# Designing a minibinder against a Paraglaciecola bS18 acetyltransferase

The target is the [ribosomal protein bS18]-alanine N-acetyltransferase from Paraglaciecola.

Target sequence: MHSTEQPGAWSQAVFSDCLIEPYFAYQLVLDGELQGYYIGLQVLDEITLMDIAICSHYQGQGWGKFLLDDFIEQCRGRNGHEVWLEVRESNIPAINLYSSIGFELIEKRKAYYETNVGSEAALVMRLALRGRRSK

Starting binder sequence: HNYESEVYISLEEDEDGIPYYKVRLPEYEWSEELGDGPMSRYTLFLFSEDGELLEEHPVDIPPFPLNRI

Co-folded model of the target and the binder:
């Protein structure tokens, strides 16, 4: 999950391109304004969370969890069996959120993001979705 | 920790209980400046128990102007 100041017109154009197979996308609208979104990619029973964002002034208020919970429900409704995502290793709040829902670390990819002191890894995480119980 | 871990293989069963392998292969943009970048392609393969390719589902991922997570 990441923040954005303006998920509006530019994001809307890209978002619209993701309304068709193999993608799906939904928007969070608060007080008549676009404040967040997610984009998923589905191939058979595997879903990848391609992007999820909340406007910066709404962060830290539980809307990230709300949006992620909605995404997971959408995945279940699409008969998804597992969900994959990638997240910056420094994004501790997002990592904690994903872990709290049951995402597990699968691997760490080196040199994914450039920083002002070098590069930053991305974590690859996975959530298994089940009907009524875990295996 | 790196390119070896980019492939995920799992043993699954179809609705008749017949085992098959599901292989997830994400592929990433590369640059000398940054190394690996965002996922640019994703392929899901299904193989029979004896290794015969059953299905192949490639997806090209368009460049998003959004922040990569």
């Amino acid at each position: 999950m990441h923040s954005t100041e303006q998920p509006g017109a530019w994001s809307q154009a890209v978002f619209s391109d993701c309304l068709i197979e193999p993608y799906f996308a939904y928007q969070l609208v608060l007080d008549g304004e676009l404040q967040g979104y997610y984009i998923g990619l589905q191939v058979l029973d595997e879903i990848t969370l391609m992007d999820i964002a909340i406007c910066s002034h709404y962060q830290g208020q539980g809307w990230g969890k709300f949006l992620l919970d909605d995404f997971i429900e959408q995945c279940r409704g699409r008969n998804g069996h597992e969900v994959w995502l990638e997240v910056r290793e420094s994004n501790i709040p997002a990592i904690n959120l994903y872990s709290s829902i049951g995402f597990e670390l699968i691997e760490k990819r080196k040199a994914y993001y450039e920083t002002n002191v070098g590069s930053e890894a991305a974590l690859v995480m996975r959530l298994a979705l089940r009907g009524r119980r875990s295996k | 920790h790196n390119y070896e871990s980019e492939v995920y293989i799992s043993l699954e069963e179809d609705e008749d209980g017949i085992p098959y392998y599901k292989v997830r292969l994400p592929e990433y943009e590369w640059s000398e400046e940054l190394g690996d970048g965002p996922m640019s392609r994703y392929t899901l393969f299904l193989f029979s128990e004896d290794g015969e390719l059953l299905e192949e589902h490639p997806v090209d991922i368009p460049p998003f102007p959004l922040n990569r997570i």

All structures here are computed, and every effect on binding is judged from how a structure prediction model rates the interface, with nothing measured.

## The strand face and C-terminal loop

The starting design serves as the baseline, and the first variant makes two substitutions in it, S5N and Y28Q. Binder Ser5 lies against target Glu107, while binder Tyr28 hydrogen-bonds to target Glu86 and rests against Arg109. Predicted binding is reduced, and the variant cannot be placed reliably. Losing the tyrosine ring is a plausible cause, though the two effects cannot be separated.

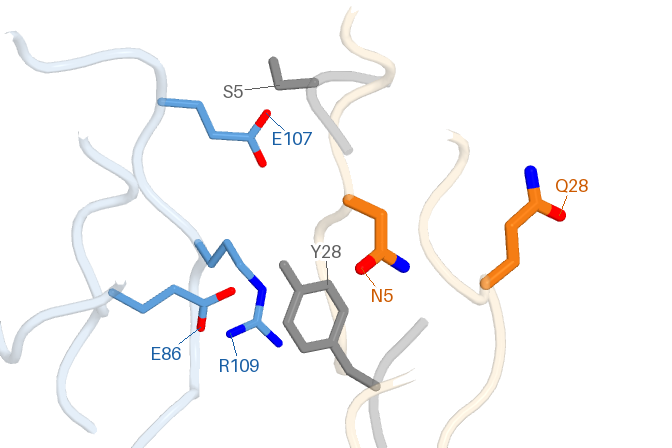
Y28Q and S5N laid onto the baseline pose near target Glu86, Glu107 and Arg109, with old side chains gray, new ones orange and target residues blue. Throughout, dashed lines are the polar contacts of just the one model drawn; some don't hold up in repeat predictions, and the text doesn't count them.

Next come Y8H and G35A. Binder Tyr8 sits against target Trp84, and Gly35, in a binder loop, grazes target Ala111. This variant ranks worse, and its binding mode is uncertain. Histidine may cover the indole less well than tyrosine, or the loop may need glycine's backbone freedom.

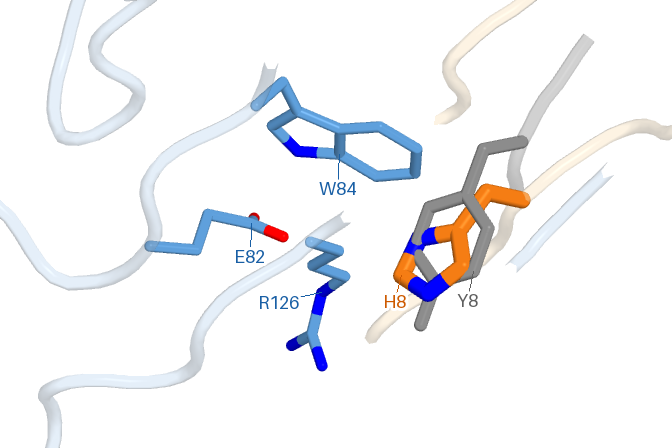
Y8H with target Glu82, Trp84 and Arg126.

I9E changes a strand residue with no stable target contact, and its partner I61Y changes a loop residue nestled against target Leu41 and Met50. The pair is expected to reduce affinity. No dependable pose emerges, but tyrosine could be too bulky for that hydrophobic patch, and glutamate could unsettle the binder's sheet.

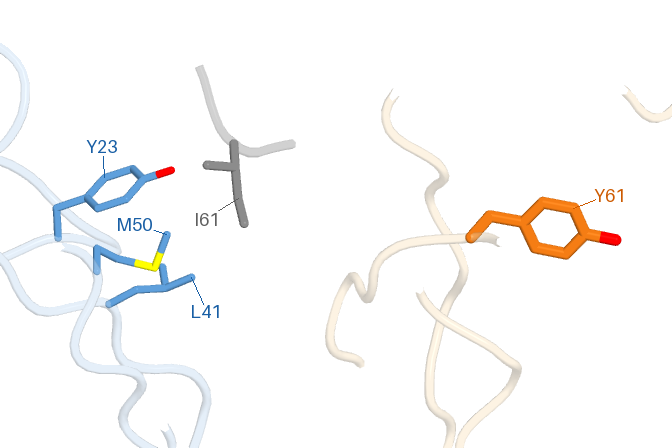
I61Y laid onto the baseline pose, with target Tyr23, Leu41 and Met50.

P26W replaces a proline in the binder's second strand that makes no lasting contact with the target. Predicted binding improves, and this becomes the baseline. Trp26 lies against target Trp84, Glu86 and Val124. Binder Arg24 gains a salt bridge to target Glu82, although binder Tyr42 loses its hydrogen bond to target Glu46. The indole probably covers unused surface, and removing proline may also regularize the strand.

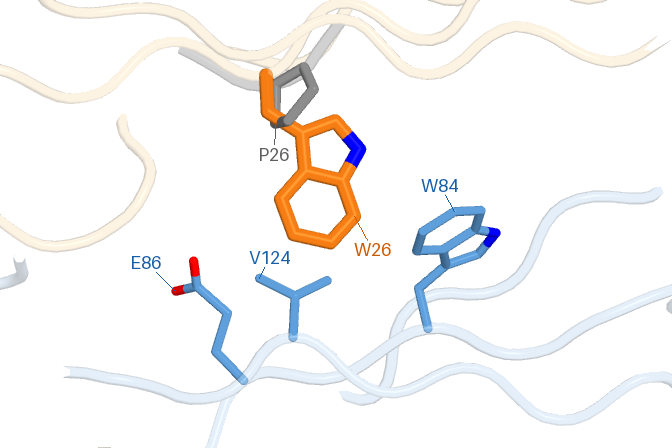
P26W with target Trp84, Glu86 and Val124.

P62F alters a loop proline that rests on target Tyr23. The variant ranks worse. Phenylalanine only skims Tyr23, and the backbone hydrogen bond from binder Gly37 to target Arg109 disappears, despite new contacts from the binder's tail. The large, rigid ring seems to fit this site poorly.

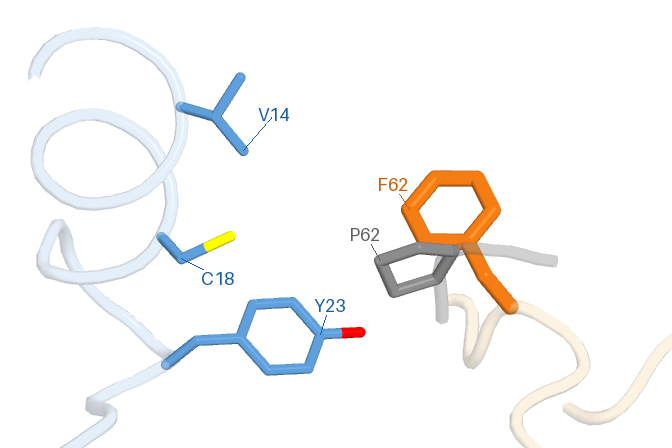
P62F with target Val14, Cys18 and Tyr23.

## The fourth strand and central loop

M39A and H57Y are tested together. Binder Met39 brushes target Thr48, Glu86 and Arg109, while binder His57 lies on target Val43 and Leu44. Predicted binding is reduced. Tyr57 keeps the same partners, Ala39 has no consistent contact, and binder Trp26 trades target Trp84 and Glu86 for Thr48. That rearrangement may be the cost, though either substitution could cause it.

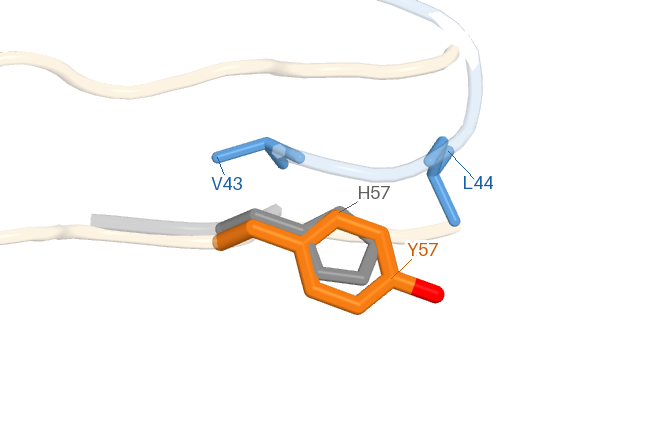
H57Y with target Val43 and Leu44.

E13D shortens a side chain with no regular target partner, while V59G removes one that meets target Pro22 and Leu41. The variant ranks far worse and yields no trustworthy pose. Glycine is the likelier culprit, since it both gives up hydrophobic contact and tends to weaken a strand, but it is not tested alone.

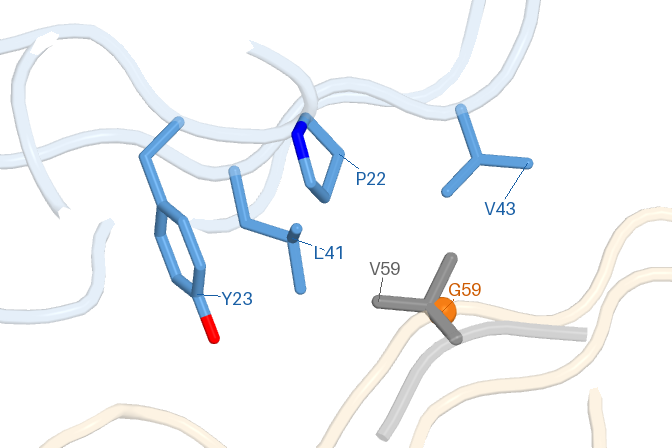
V59G with target Pro22, Tyr23, Leu41 and Val43.

E4Y and G37Y introduce two tyrosines. Binder Glu4 has no settled contact, and the backbone of Gly37 hydrogen-bonds to target Arg109. The pair is expected to enhance affinity, and both join the baseline. The pose shifts, with both rings against target Tyr112 and binder Tyr37 also reaching target Ser119. Binder Trp26 exchanges target Glu86 and Val124 for Arg109, and binder Asp36 pairs with target Arg88. Aromatic packing around Tyr112 probably helps, though neither tyrosine can take sole credit.

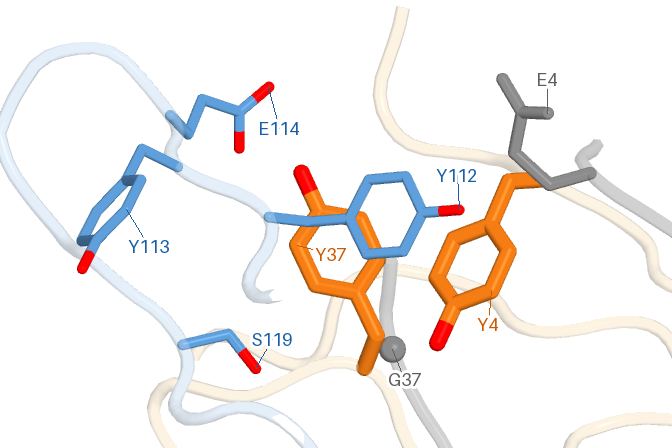
G37Y and E4Y with target Tyr112, Tyr113, Glu114 and Ser119.

## Around the acidic patches

E6R reverses the charge of a binder residue that sits near target Glu107, touches Arg109 and hydrogen-bonds to Tyr112. Predicted binding is essentially unchanged, so the baseline keeps glutamate. Arg6 forms salt bridges with target Glu86 and Glu107 and reaches Val124. These gains may merely offset the old contacts and a lost bridge between binder Lys22 and target Glu82.

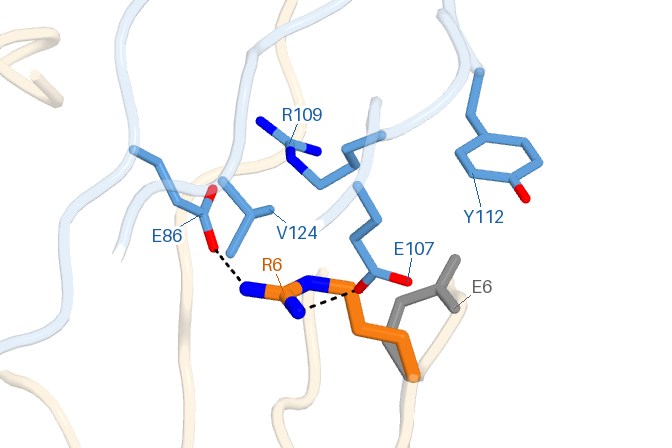
E6R with target Glu86, Glu107, Arg109, Tyr112 and Val124.

E33M changes a loop glutamate at the fringe of target Trp10. It ranks about level with the baseline and is not kept. Methionine makes fuller contact with the indole, but the site may be too peripheral for that to matter.

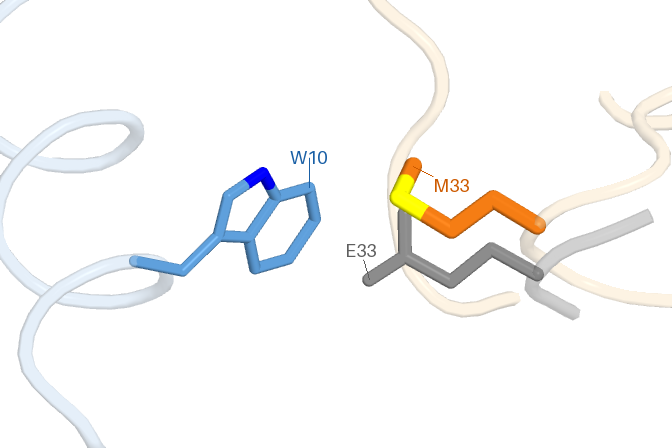
E33M with target Trp10.

L44K puts a charge in the third strand, where binder Leu44 contacts Val43, Glu46 and the target's own Leu44. Predicted binding drops. Lys44 forms a salt bridge with target Glu46 and a hydrogen bond to the Val43 backbone, but binder Lys22 loses its bridges to target Asp45 and Glu46. The new lysine appears to compete with an existing one while giving up hydrophobic contact.

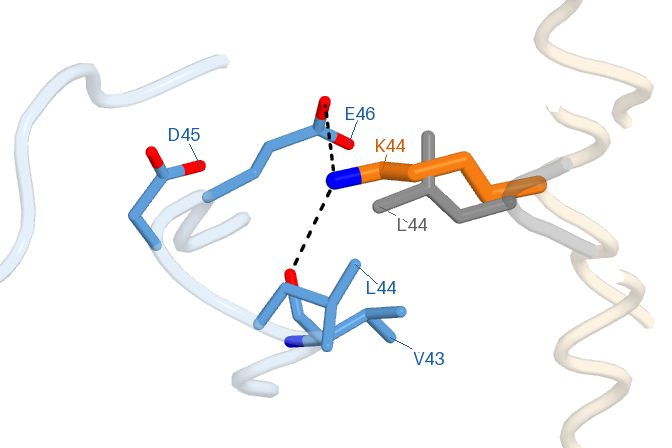
Binder L44K with target Val43, Leu44, Asp45 and Glu46.

S10A and E12D both fall in the first strand, where Ser10 has no persistent partner and Glu12 lies near the like charge of target Glu82. The ranking hardly moves, and the baseline stands. Neither new residue engages the target. Binder Lys22 loses its bridge to target Glu46 here too, suggesting that this bridge alone is dispensable.

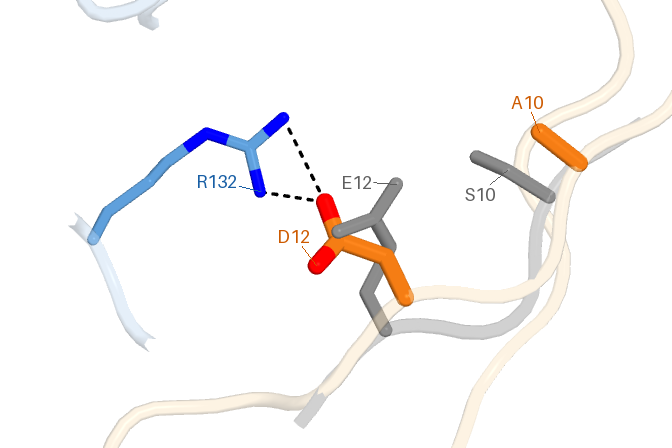
E12D and S10A with target Arg132.

L44K returns alongside V59R. Binder Leu44 covers target Val43, Leu44 and Glu46, and binder Val59 covers target Pro22, Tyr23 and Leu41. Predicted binding is greatly reduced. Lys44 pairs with target Asp45 and Glu46, while Arg59 leaves valine's partners for target Val43. The loss exceeds that with L44K alone, which suggests that position 59 needs a compact hydrophobic side chain, consistent with the glycine variant.

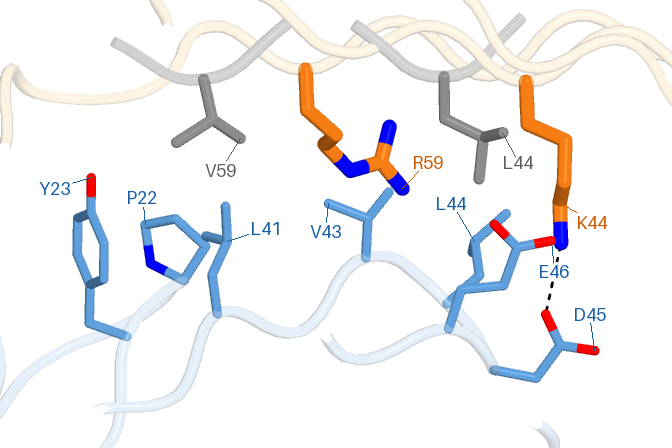
Binder L44K and V59R with target Pro22, Tyr23, Leu41, Val43, Leu44, Asp45 and Glu46.

## The central loop and tail

E13V, at a position without a steady partner, accompanies Y37F, which removes the hydroxyl from a ring lying on target Tyr112 and Ser119. Predicted binding stays about the same, and neither is adopted. Val13 remains unengaged, and Phe37 contacts target Tyr112 and Tyr113. The ring therefore seems to matter more than its hydroxyl.

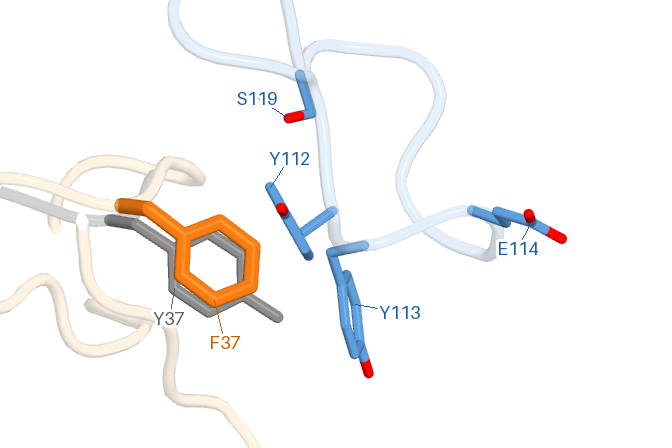
Y37F with target Tyr112, Tyr113, Glu114 and Ser119.

In the binder's tail, R68Q replaces an arginine that forms a salt bridge with target Glu86 and touches Ala122. Little change in affinity is expected, and the baseline retains arginine. Glutamine holds no stable contact, so the bridge apparently contributes little overall, perhaps because burying charges and ordering a tail carry their own costs.

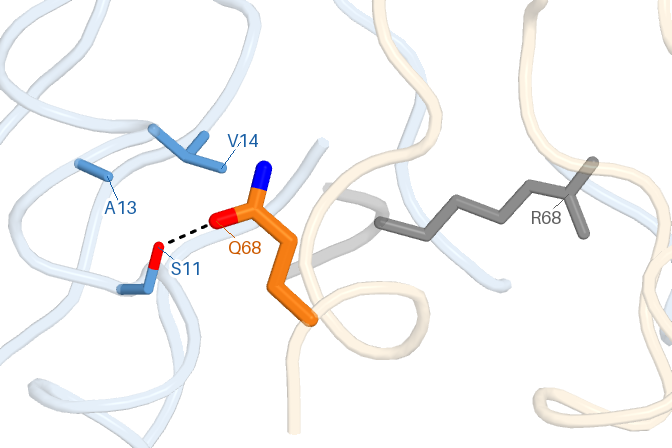
R68Q, with the old binder laid onto the new pose, near target Ser11, Ala13 and Val14.

G35T and R68L change a glycine that lightly contacts target Gly118 and the same arginine beside target Glu86 and Ala122. This variant ranks far worse. The pose shifts, Thr35 finds no partner, Leu68 only grazes target Glu86, Val87 and Arg88, and binder Trp26 leaves target Trp84. Since glutamine is tolerated at 68, lost charge is an unlikely explanation. Threonine may distort the loop, or leucine may suit these polar surroundings poorly.

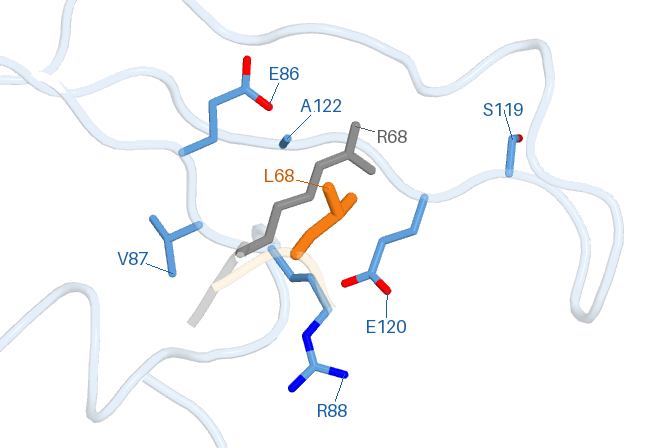
R68L with target Glu86, Val87, Arg88, Ser119, Glu120 and Ala122.

## The hydrophobic edge and flanking loops

L44I is combined with P62L. Binder Leu44 lies on target Val43, Leu44 and Glu46, and in this baseline Pro62 touches target Val14. Predicted binding is improved, and both substitutions are carried forward. Ile44 keeps the same partners, whereas Leu62 settles against target Asp17 and Tyr23 and makes a backbone hydrogen bond to Tyr23. Leucine is more adaptable than proline and smaller than phenylalanine, which may explain the gain, though isoleucine could also contribute.

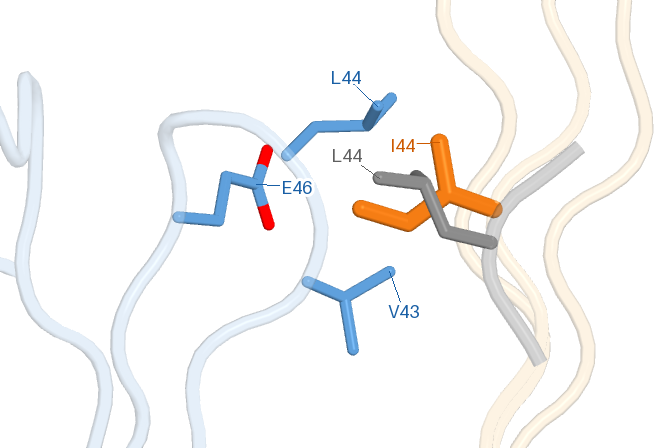
Binder L44I with target Val43, Leu44 and Glu46.

L11T changes a strand residue without lasting target contact, and D36Y a loop residue that now just reaches target Tyr113. The pair ranks about the same and is not retained. Thr11 stays unengaged, while Tyr36 meets target Ala111 and Tyr113 in a shifted pose. Binder Tyr4 gains hydrogen bonds as binder Glu6 and Trp26 lose contact with target Arg109, so the changes may cancel.

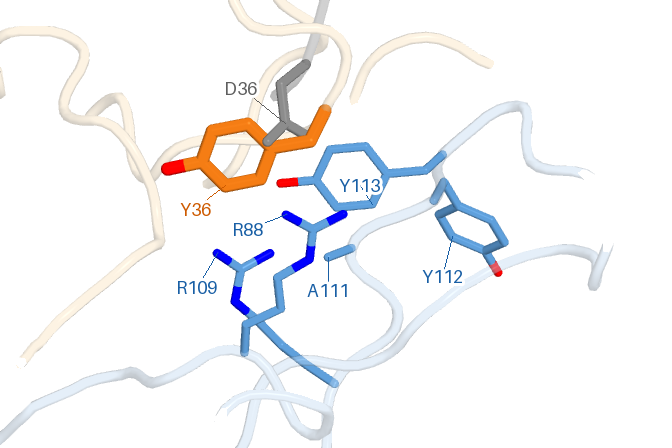
D36Y with target Arg88, Arg109, Ala111, Tyr112 and Tyr113.

D36Y is also paired with D50N, replacing the aspartate near target Tyr113 and another that has no regular target partner. Predicted binding is effectively unchanged, leaving the baseline in place. Tyr36 lies against target Ala111 and Tyr112, and Asn50 adds no contact. The pose again shifts at the expense of binder Glu6 and Trp26, suggesting that another ring here mostly redistributes contacts.

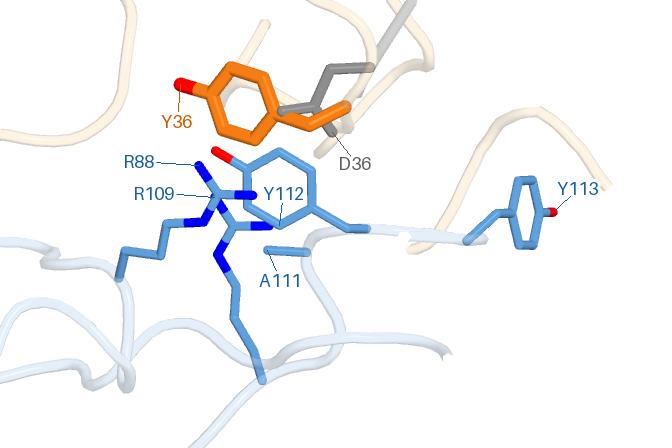
D36Y in the variant carrying D50N, with target Arg88, Arg109, Ala111, Tyr112 and Tyr113.

## The whole interface

The best design carries E4Y, P26W, G37Y, L44I and P62L. It ranks far better than the start, and its interface is predicted with confidence.

Best binder sequence: HNYYSEVYISLEEDEDGIPYYKVRLWEYEWSEELGDYPMSRYTIFLFSEDGELLEEHPVDILPFPLNRI

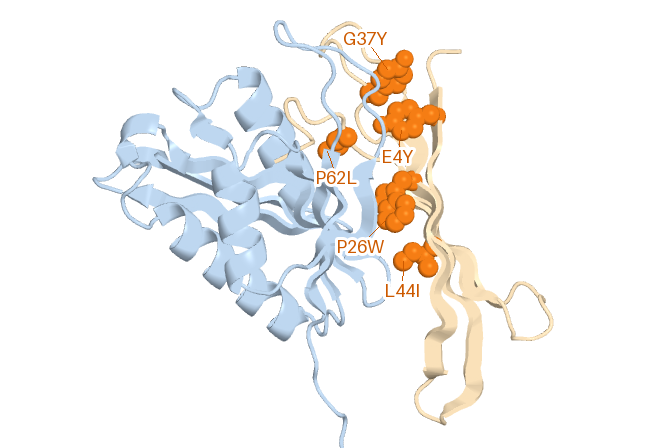
The whole final complex, with the target pale blue, the binder pale orange and side chains that differ from the start as orange spheres.

The predictions favor an aromatic strand face, with binder Tyr8, Trp26 and Tyr28 spread over target Trp84, Glu86 and Arg109. Trp26 is the only gain traced to a single substitution. Beside these rings, binder Lys22 and Arg24 complement target Asp45, Glu46 and Glu82, though neither is varied. At binder position 37, either tyrosine or phenylalanine suits target Tyr112. Tyr4 arrives with Tyr37 but has no steady contact in the final model, so its role is uncertain.

Along the target's Pro22, Tyr23, Leu41, Val43 and Leu44, the predictions favor aliphatic binder side chains: isoleucine or leucine at 44, valine at 59, isoleucine at 61 and leucine at 62. Binder Phe64 and Ile69 also make extensive modelled contacts but remain untested.

The predictions disfavor lysine at binder position 44 and phenylalanine at 62. Paired substitutions also argue, less directly, against glycine or arginine at 59, tyrosine at 61, and replacing Tyr8, Tyr28 or Gly35. New salt bridges at position 6 and extra packing at 33 or 36 bring no predicted benefit, so an added contact needs to be weighed against those it displaces.